Target, a DUF7673 domain-containing protein from Pseudomonadota: MSLIPDHGGELEGMRRRKSESTAKGGKAFLRLLSLAEAGDSGQHHTVARFIASTYKGQDFPYDLYNLRLVDVAIGDDMLTRLDALRWAQVDLHTLVTDGDQRIRAVLTRWDI

Starting binder, a nanobody (VHH): EVQLVESGGGLVQAGGSLRLSCVASGIISDNDVLAWYRQPPGNERDWVATIIDDLSGYADSVKGRFTVSRDNAKNTLYLQMNSLEPEDTATYYCWDTIDKIWGQGTLVTVSS

The site includes a helical stretch of the target from Leu11 to Leu30, carrying charged residues such as Glu12, Arg15 and Lys27, and a segment of loop and helix from Trp87 to Asp98. Numbering runs sequentially along each chain, without an antibody scheme. All structures and outcomes here are computed predictions, untested by experiment. Each variant is compared with the baseline, the best design so far. The starting binder has no reliable placement on the target.

The first variant is Thr97Met/Asp99Glu in CDR3, where neither original residue has a defined contact. This sequence is predicted to bind more loosely. The longer side chains leave the binder's position uncertain, and the baseline stays.

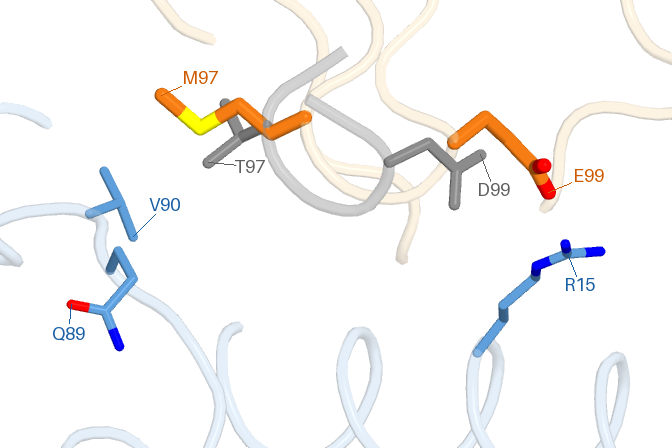
Thr97Met/Asp99Glu with target Arg15, Gln89 and Val90; old side chains are gray, new ones orange and target residues blue. These views use one predicted model apiece and draw its polar contacts as dashes; the discussion ignores those that don't recur across predictions.

Gly57Met gives a side chain to a CDR2 glycine with no known partner. Compared with the baseline, the variant shows a predicted loss of affinity. It too lacks a dependable pose, so contacts offer no explanation.

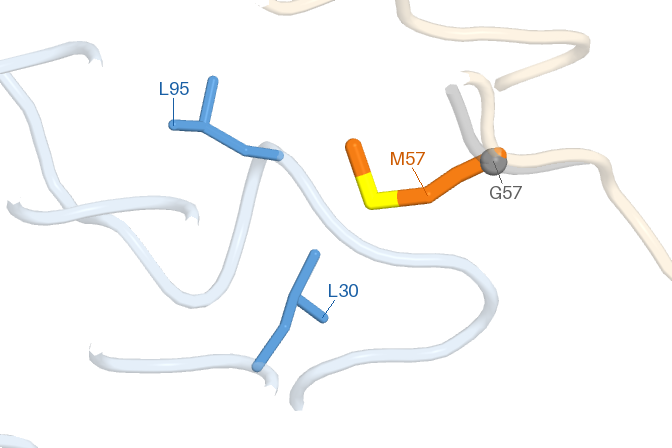
Gly57Met with target Leu30 and Leu95, the old binder laid onto the new pose.

Ile52Tyr/Thr97Glu puts an aromatic ring in CDR2 and an acid in CDR3, again at positions without assigned contacts. Modelled binding deteriorates. No clear interface forms, and the two effects cannot be separated.

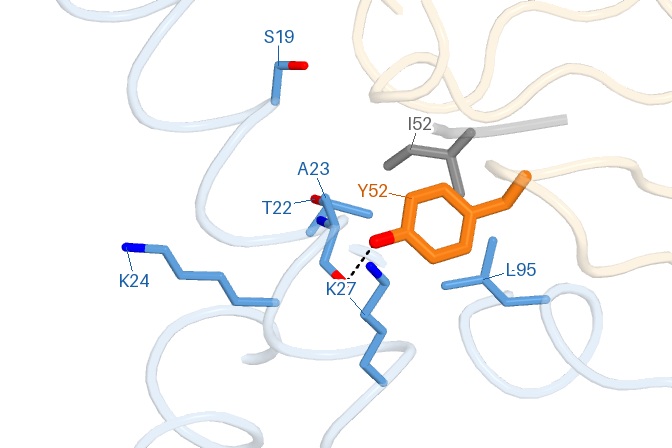
Ile52Tyr with target Ser19, Thr22, Ala23, Lys24, Lys27 and Leu95.

Asp30Val/Thr97Lys removes a negative charge from CDR1 and adds a positive one to CDR3; neither old residue has an established partner. The pair is expected to weaken the interaction. The pose remains unresolved.

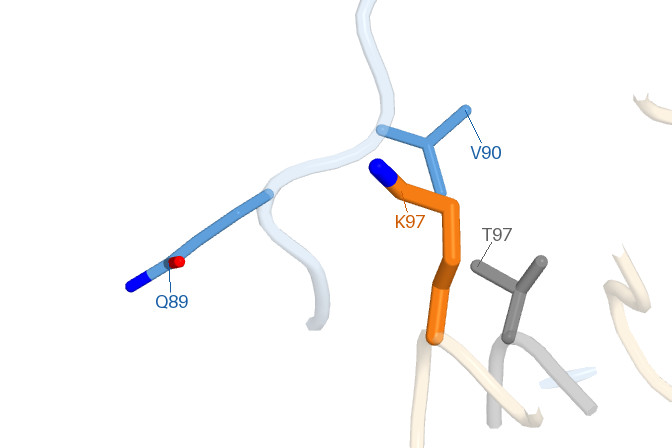
Thr97Lys with target Gln89 and Val90.

Asn31Asp/Gly57Tyr changes CDR1 and CDR2 residues whose contacts are likewise undefined. The sequence is predicted to bind less tightly. With no trustworthy placement to explain why, the starting binder remains the baseline.

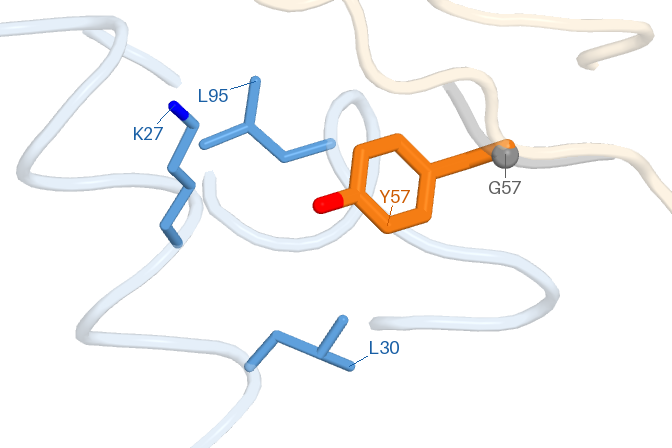
Gly57Tyr with target Lys27, Leu30 and Leu95, the old binder laid onto the new pose.

Val33Pro/Thr97Val alters CDR1 and CDR3, neither residue having a known contact beforehand. Relative to the baseline, the binder shows a computed gain in affinity. It now has a defined pose, with Pro33 against target Ser19 and Val97 against target Val90. Proline may stiffen CDR1, while valine keeps threonine's branched shape and offers a nonpolar surface to a nonpolar neighbor. Either could be responsible, and both are carried forward.

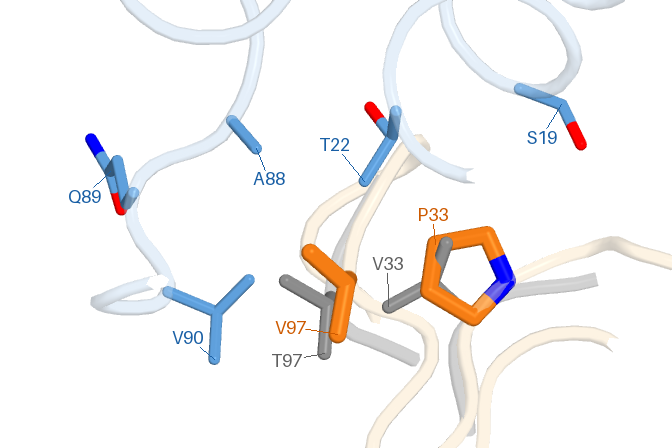
Val33Pro/Thr97Val with target Ser19, Thr22, Ala88, Gln89 and Val90.

Tyr58Met/Ile98His replaces a CDR2 tyrosine that grazes target Thr94 and a CDR3 isoleucine that rests on target Arg15, Lys18 and Ser19. Predicted binding deteriorates. The pose becomes uncertain again. Histidine may be a poor substitute for isoleucine against the aliphatic stems of arginine and lysine, though losing the tyrosine could also matter.

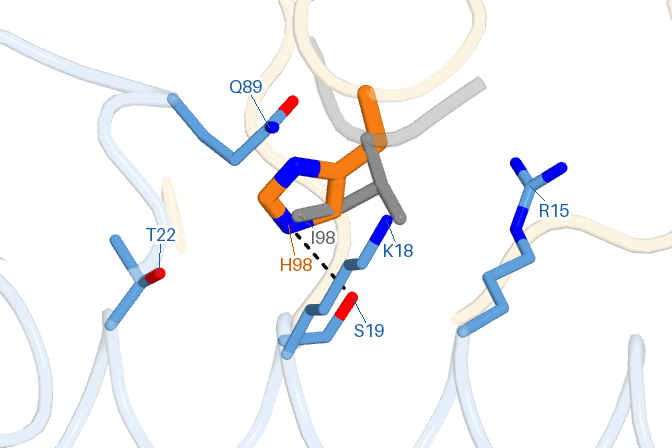
Ile98His with target Arg15, Lys18, Ser19, Thr22 and Gln89.

Ile27Val shortens a CDR1 side chain that lies against target Glu12. In the model, this leaves the strength of the interaction essentially alone. Valine reaches the same glutamate, suggesting that the extra carbon contributes little here. The baseline keeps Ile27.

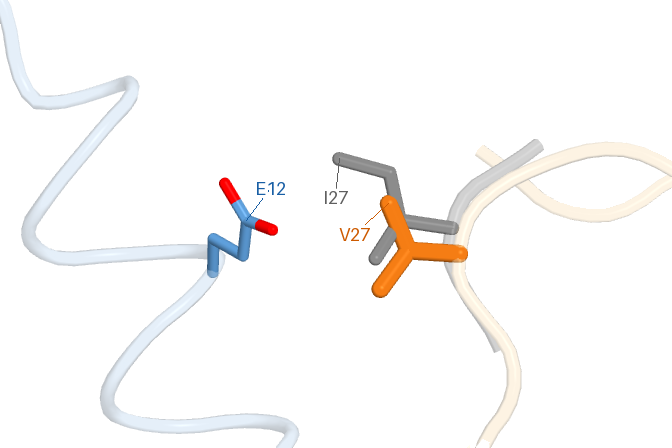
Ile27Val with target Glu12.

Thr50Ser/Ser56Thr exchanges two small hydroxyl residues in CDR2. Thr50 sits against target Leu95, and Ser56 brushes target Leu95, Val96 and Thr97. The sequence is predicted to bind far more tightly. Ser50 keeps its contact and adds a hydrogen bond to the backbone of target Leu95, while Thr56 only skims target Thr97. Framework Trp47 moves from target Thr94 onto Leu95 and Val96, and the backbone of binder Tyr58 hydrogen-bonds to target Thr97. Removing a methyl at position 50 plausibly lets this segment settle closer, although neither substitution is tested alone. This becomes the baseline.

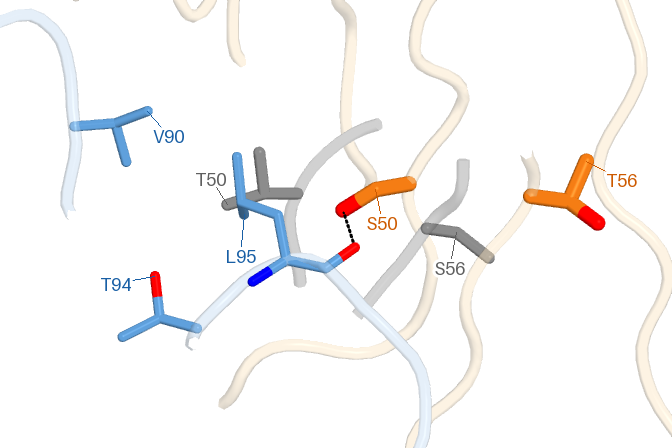
Thr50Ser/Ser56Thr with target Val90, Thr94 and Leu95.

Ser29Gln/Asp99Trp changes a CDR1 serine with no persistent contact and a CDR3 aspartate that forms a salt bridge with target Arg15. Against the baseline, the variant shows a large predicted loss of affinity. Gln29 just reaches target Arg16. Trp99 lies against Arg15 without pairing its charge, and binder Asp96 loses its own salt bridge to that arginine. The loss of charge pairing is the likely cause, though the glutamine may contribute.

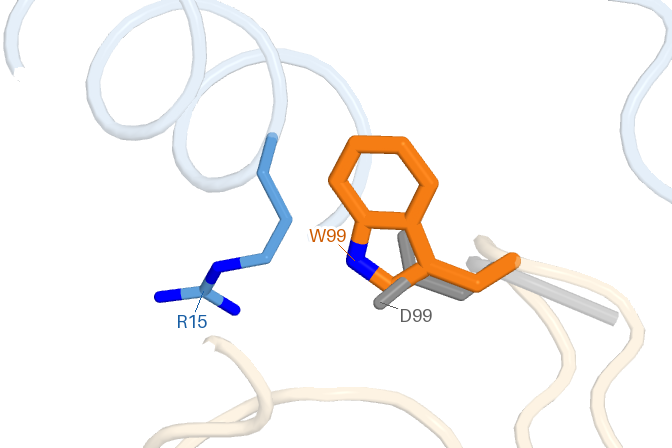
Asp99Trp with target Arg15.

Trp95Met replaces a bulky CDR3 ring that leans on target Val90. Computed binding improves. Methionine still touches Val90, and binder Val97 trades its contact with that residue for a backbone-to-backbone hydrogen bond with target Gln89. In CDR1, Ile27 gains target Leu11 and Ser29 gains target Arg16. Binder Ile98 leaves target Ser19, and Asp99 loses nonpolar contact with target Arg15 but keeps the salt bridge. A slimmer, flexible side chain probably gives CDR3 room to align with the target loop. Met95 joins the baseline.

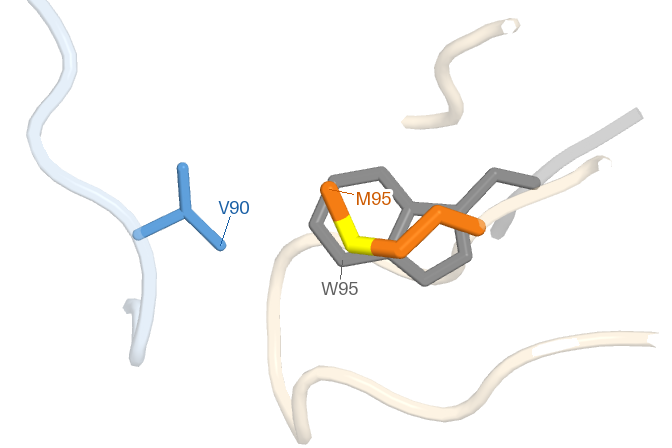
Trp95Met with target Val90.

Asp32His/Asp99His replaces aspartates in CDR1 and CDR3 that both form salt bridges with target Arg15; Asp32 also hydrogen-bonds to target Ser19. The pair is expected to weaken the interaction greatly. His32 keeps the bond to Ser19 and His99 touches Arg15, but the salt bridges from these positions are gone. Binder Asn31 picks up target Glu20, while binder Ile27, Ile52 and Asp53 lose target Leu11, Thr22 and Ala23, respectively. Largely neutral histidines apparently cannot stand in for carboxylates around the arginine.

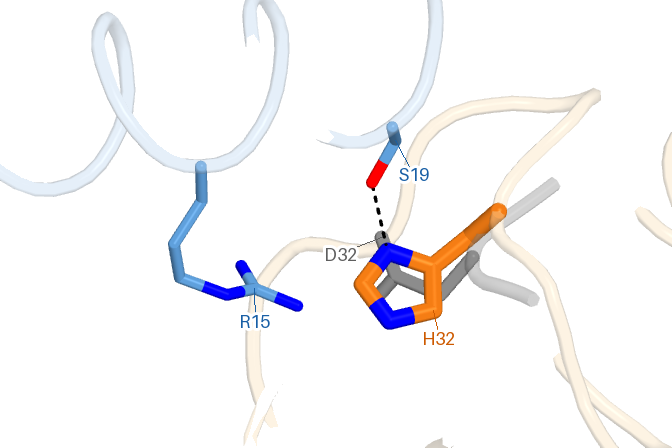
Asp32His with target Arg15 and Ser19.

Asp32Tyr/Asp54Ser changes the same CDR1 partner of target Arg15 and Ser19, along with a CDR2 aspartate that pairs with target Lys27. This sequence is predicted to bind more loosely. Tyr32 touches Arg15 and Ser19 and hydrogen-bonds to the arginine, while Ser54 makes only a glancing contact with Lys27. Arg15 gains a bond to the backbone of binder Ile27 but loses binder Ile98. Neutral contacts seem not to repay the lost charge pairs, though the cost cannot be divided between the substitutions.

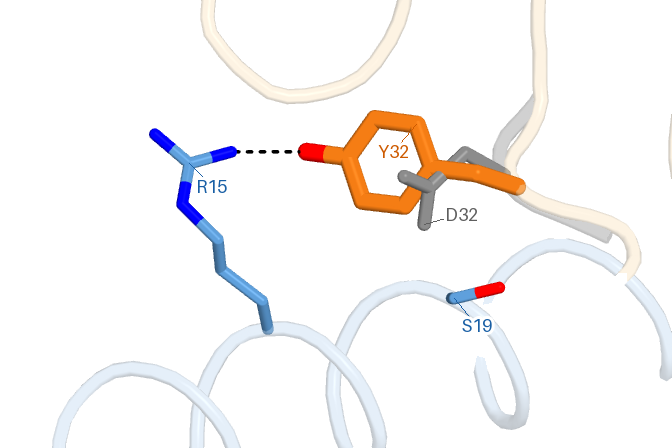
Asp32Tyr with target Arg15 and Ser19.

Ile27Leu/Leu55Arg alters a CDR1 residue lying on target Leu11 and Arg15 and a CDR2 residue lying across target Gly26, Lys27 and Leu30. Compared with the baseline, the binder shows a steep computed loss of affinity. Leu27 shifts to target Glu12, with a backbone hydrogen bond to Arg15, and Arg55 retains only Leu30. Binder Ser29 and Pro33 lose their contacts with target Ser19, and Ser29 also leaves Arg16, despite new contacts with target residues 94, 95 and 97. A positive charge near target Lys27 may be unfavorable, but the altered branching at binder position 27 could share the blame.

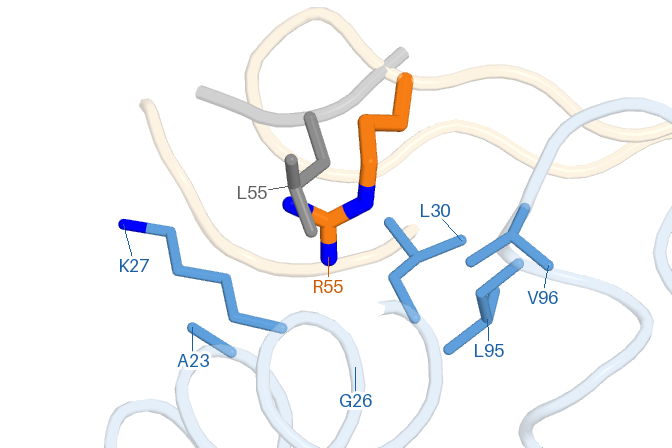
Leu55Arg with target Ala23, Gly26, Lys27, Leu30, Leu95 and Val96.

Leu55Tyr changes only the leucine spanning target Gly26, Lys27 and Leu30. Predicted binding remains comparable. The ring touches target Leu30 and Val96, and the tyrosine hydrogen-bonds to both the backbone and side chain of target Thr97. Binder Ser29 loses target Arg16 and Ser19, and binder Ile52 loses target Thr22, amid gains at target Arg15 and Lys27. These changes appear to cancel, and the baseline retains Leu55.

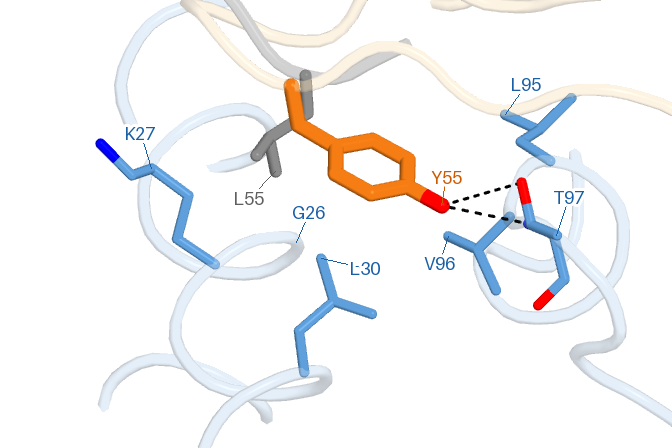
Leu55Tyr with target Gly26, Lys27, Leu30, Leu95, Val96 and Thr97.

Ser50Asn enlarges the CDR2 residue that touches target Leu95 and hydrogen-bonds to its backbone. The substitution is predicted to weaken the interaction sharply. Asparagine keeps both interactions, so its own contacts do not explain the drop. Elsewhere, binder Val97 loses its backbone bond to target Gln89, binder Ser29 loses target Arg16 and Ser19, and binder Trp47 regains target Thr94. The larger amide may push the binder out of its fit, a cost that new contacts with target Arg15 do not offset.

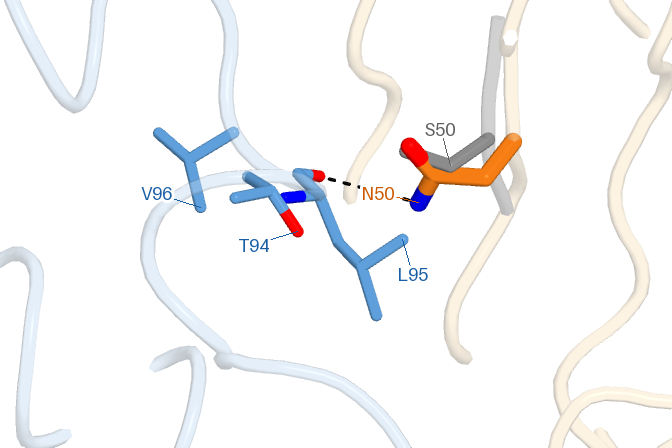
Ser50Asn with target Thr94, Leu95 and Val96.

Ser50Asn/Met95Leu combines that substitution, at the serine bonded to target Leu95, with a change to the CDR3 methionine touching target Val90. The sequence is modelled to bind far more loosely. Asn50 still touches target Leu95 but bonds to the backbone of target Thr94, and the binder's new Leu95 finds no lasting partner. Binder Val97 returns to target Val90, while CDR1 loses contacts with target Leu11, Arg16 and Ser19. Since Ser50Asn alone is already very costly in the predictions, the leucine's share is unclear.

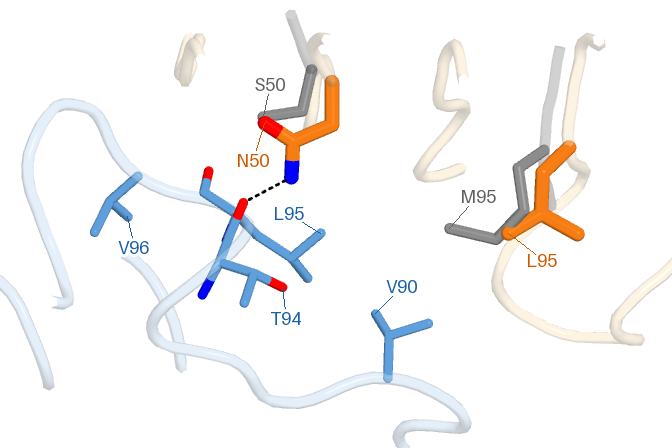
Ser50Asn/Met95Leu with target Val90, Thr94, Leu95 and Val96.

The best design overall carries Val33Pro/Thr50Ser/Ser56Thr/Trp95Met/Thr97Val. It has a confidently modelled interface and is predicted to bind far better than the starting binder.

Final sequence: EVQLVESGGGLVQAGGSLRLSCVASGIISDNDPLAWYRQPPGNERDWVASIIDDLTGYADSVKGRFTVSRDNAKNTLYLQMNSLEPEDTATYYCMDVIDKIWGQGTLVTVSS

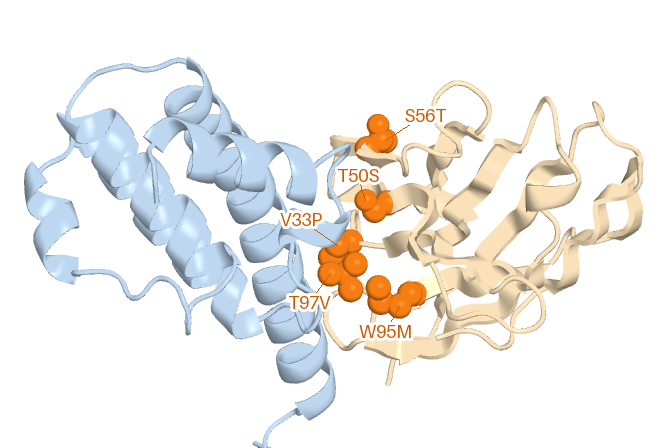
The whole final complex, with the target pale blue, the binder pale orange and side chains that differ from the start as orange spheres.

The predictions favor acidic side chains facing the target's basic helix. Binder Asp32, Asp96 and Asp99 surround target Arg15, while binder Asp53 and Asp54 pair with target Lys27. Every variant that replaces Asp32, Asp54 or Asp99 with a neutral residue fares worse, although each contains another substitution. Along the same helix, binder Ser29 and Asp32 hydrogen-bond to target Ser19, and binder Ile27, Pro33, Ile52, Leu55 and Ile98 supply nonpolar contact. Position 55 accepts leucine or tyrosine, and position 27 tolerates valine in an earlier baseline.

Against the target segment from Gln89 to Asp98, the predictions favor modest side chains and backbone hydrogen bonds. Binder position 50 does best with a small serine bonded to the backbone of target Leu95, with binder Trp47 alongside. Binder position 95 prefers flexible methionine to tryptophan beside target Val90, and binder Val97 and Ile98 pair their backbones with target Gln89. Framework Lys63 forms a salt bridge with target Asp98; the nearby like charge of binder Asp60 remains untested. The predictions argue against enlarging binder position 50 or giving up the acids around target Arg15 and, less certainly, against arginine at binder position 55 or histidine at binder position 98.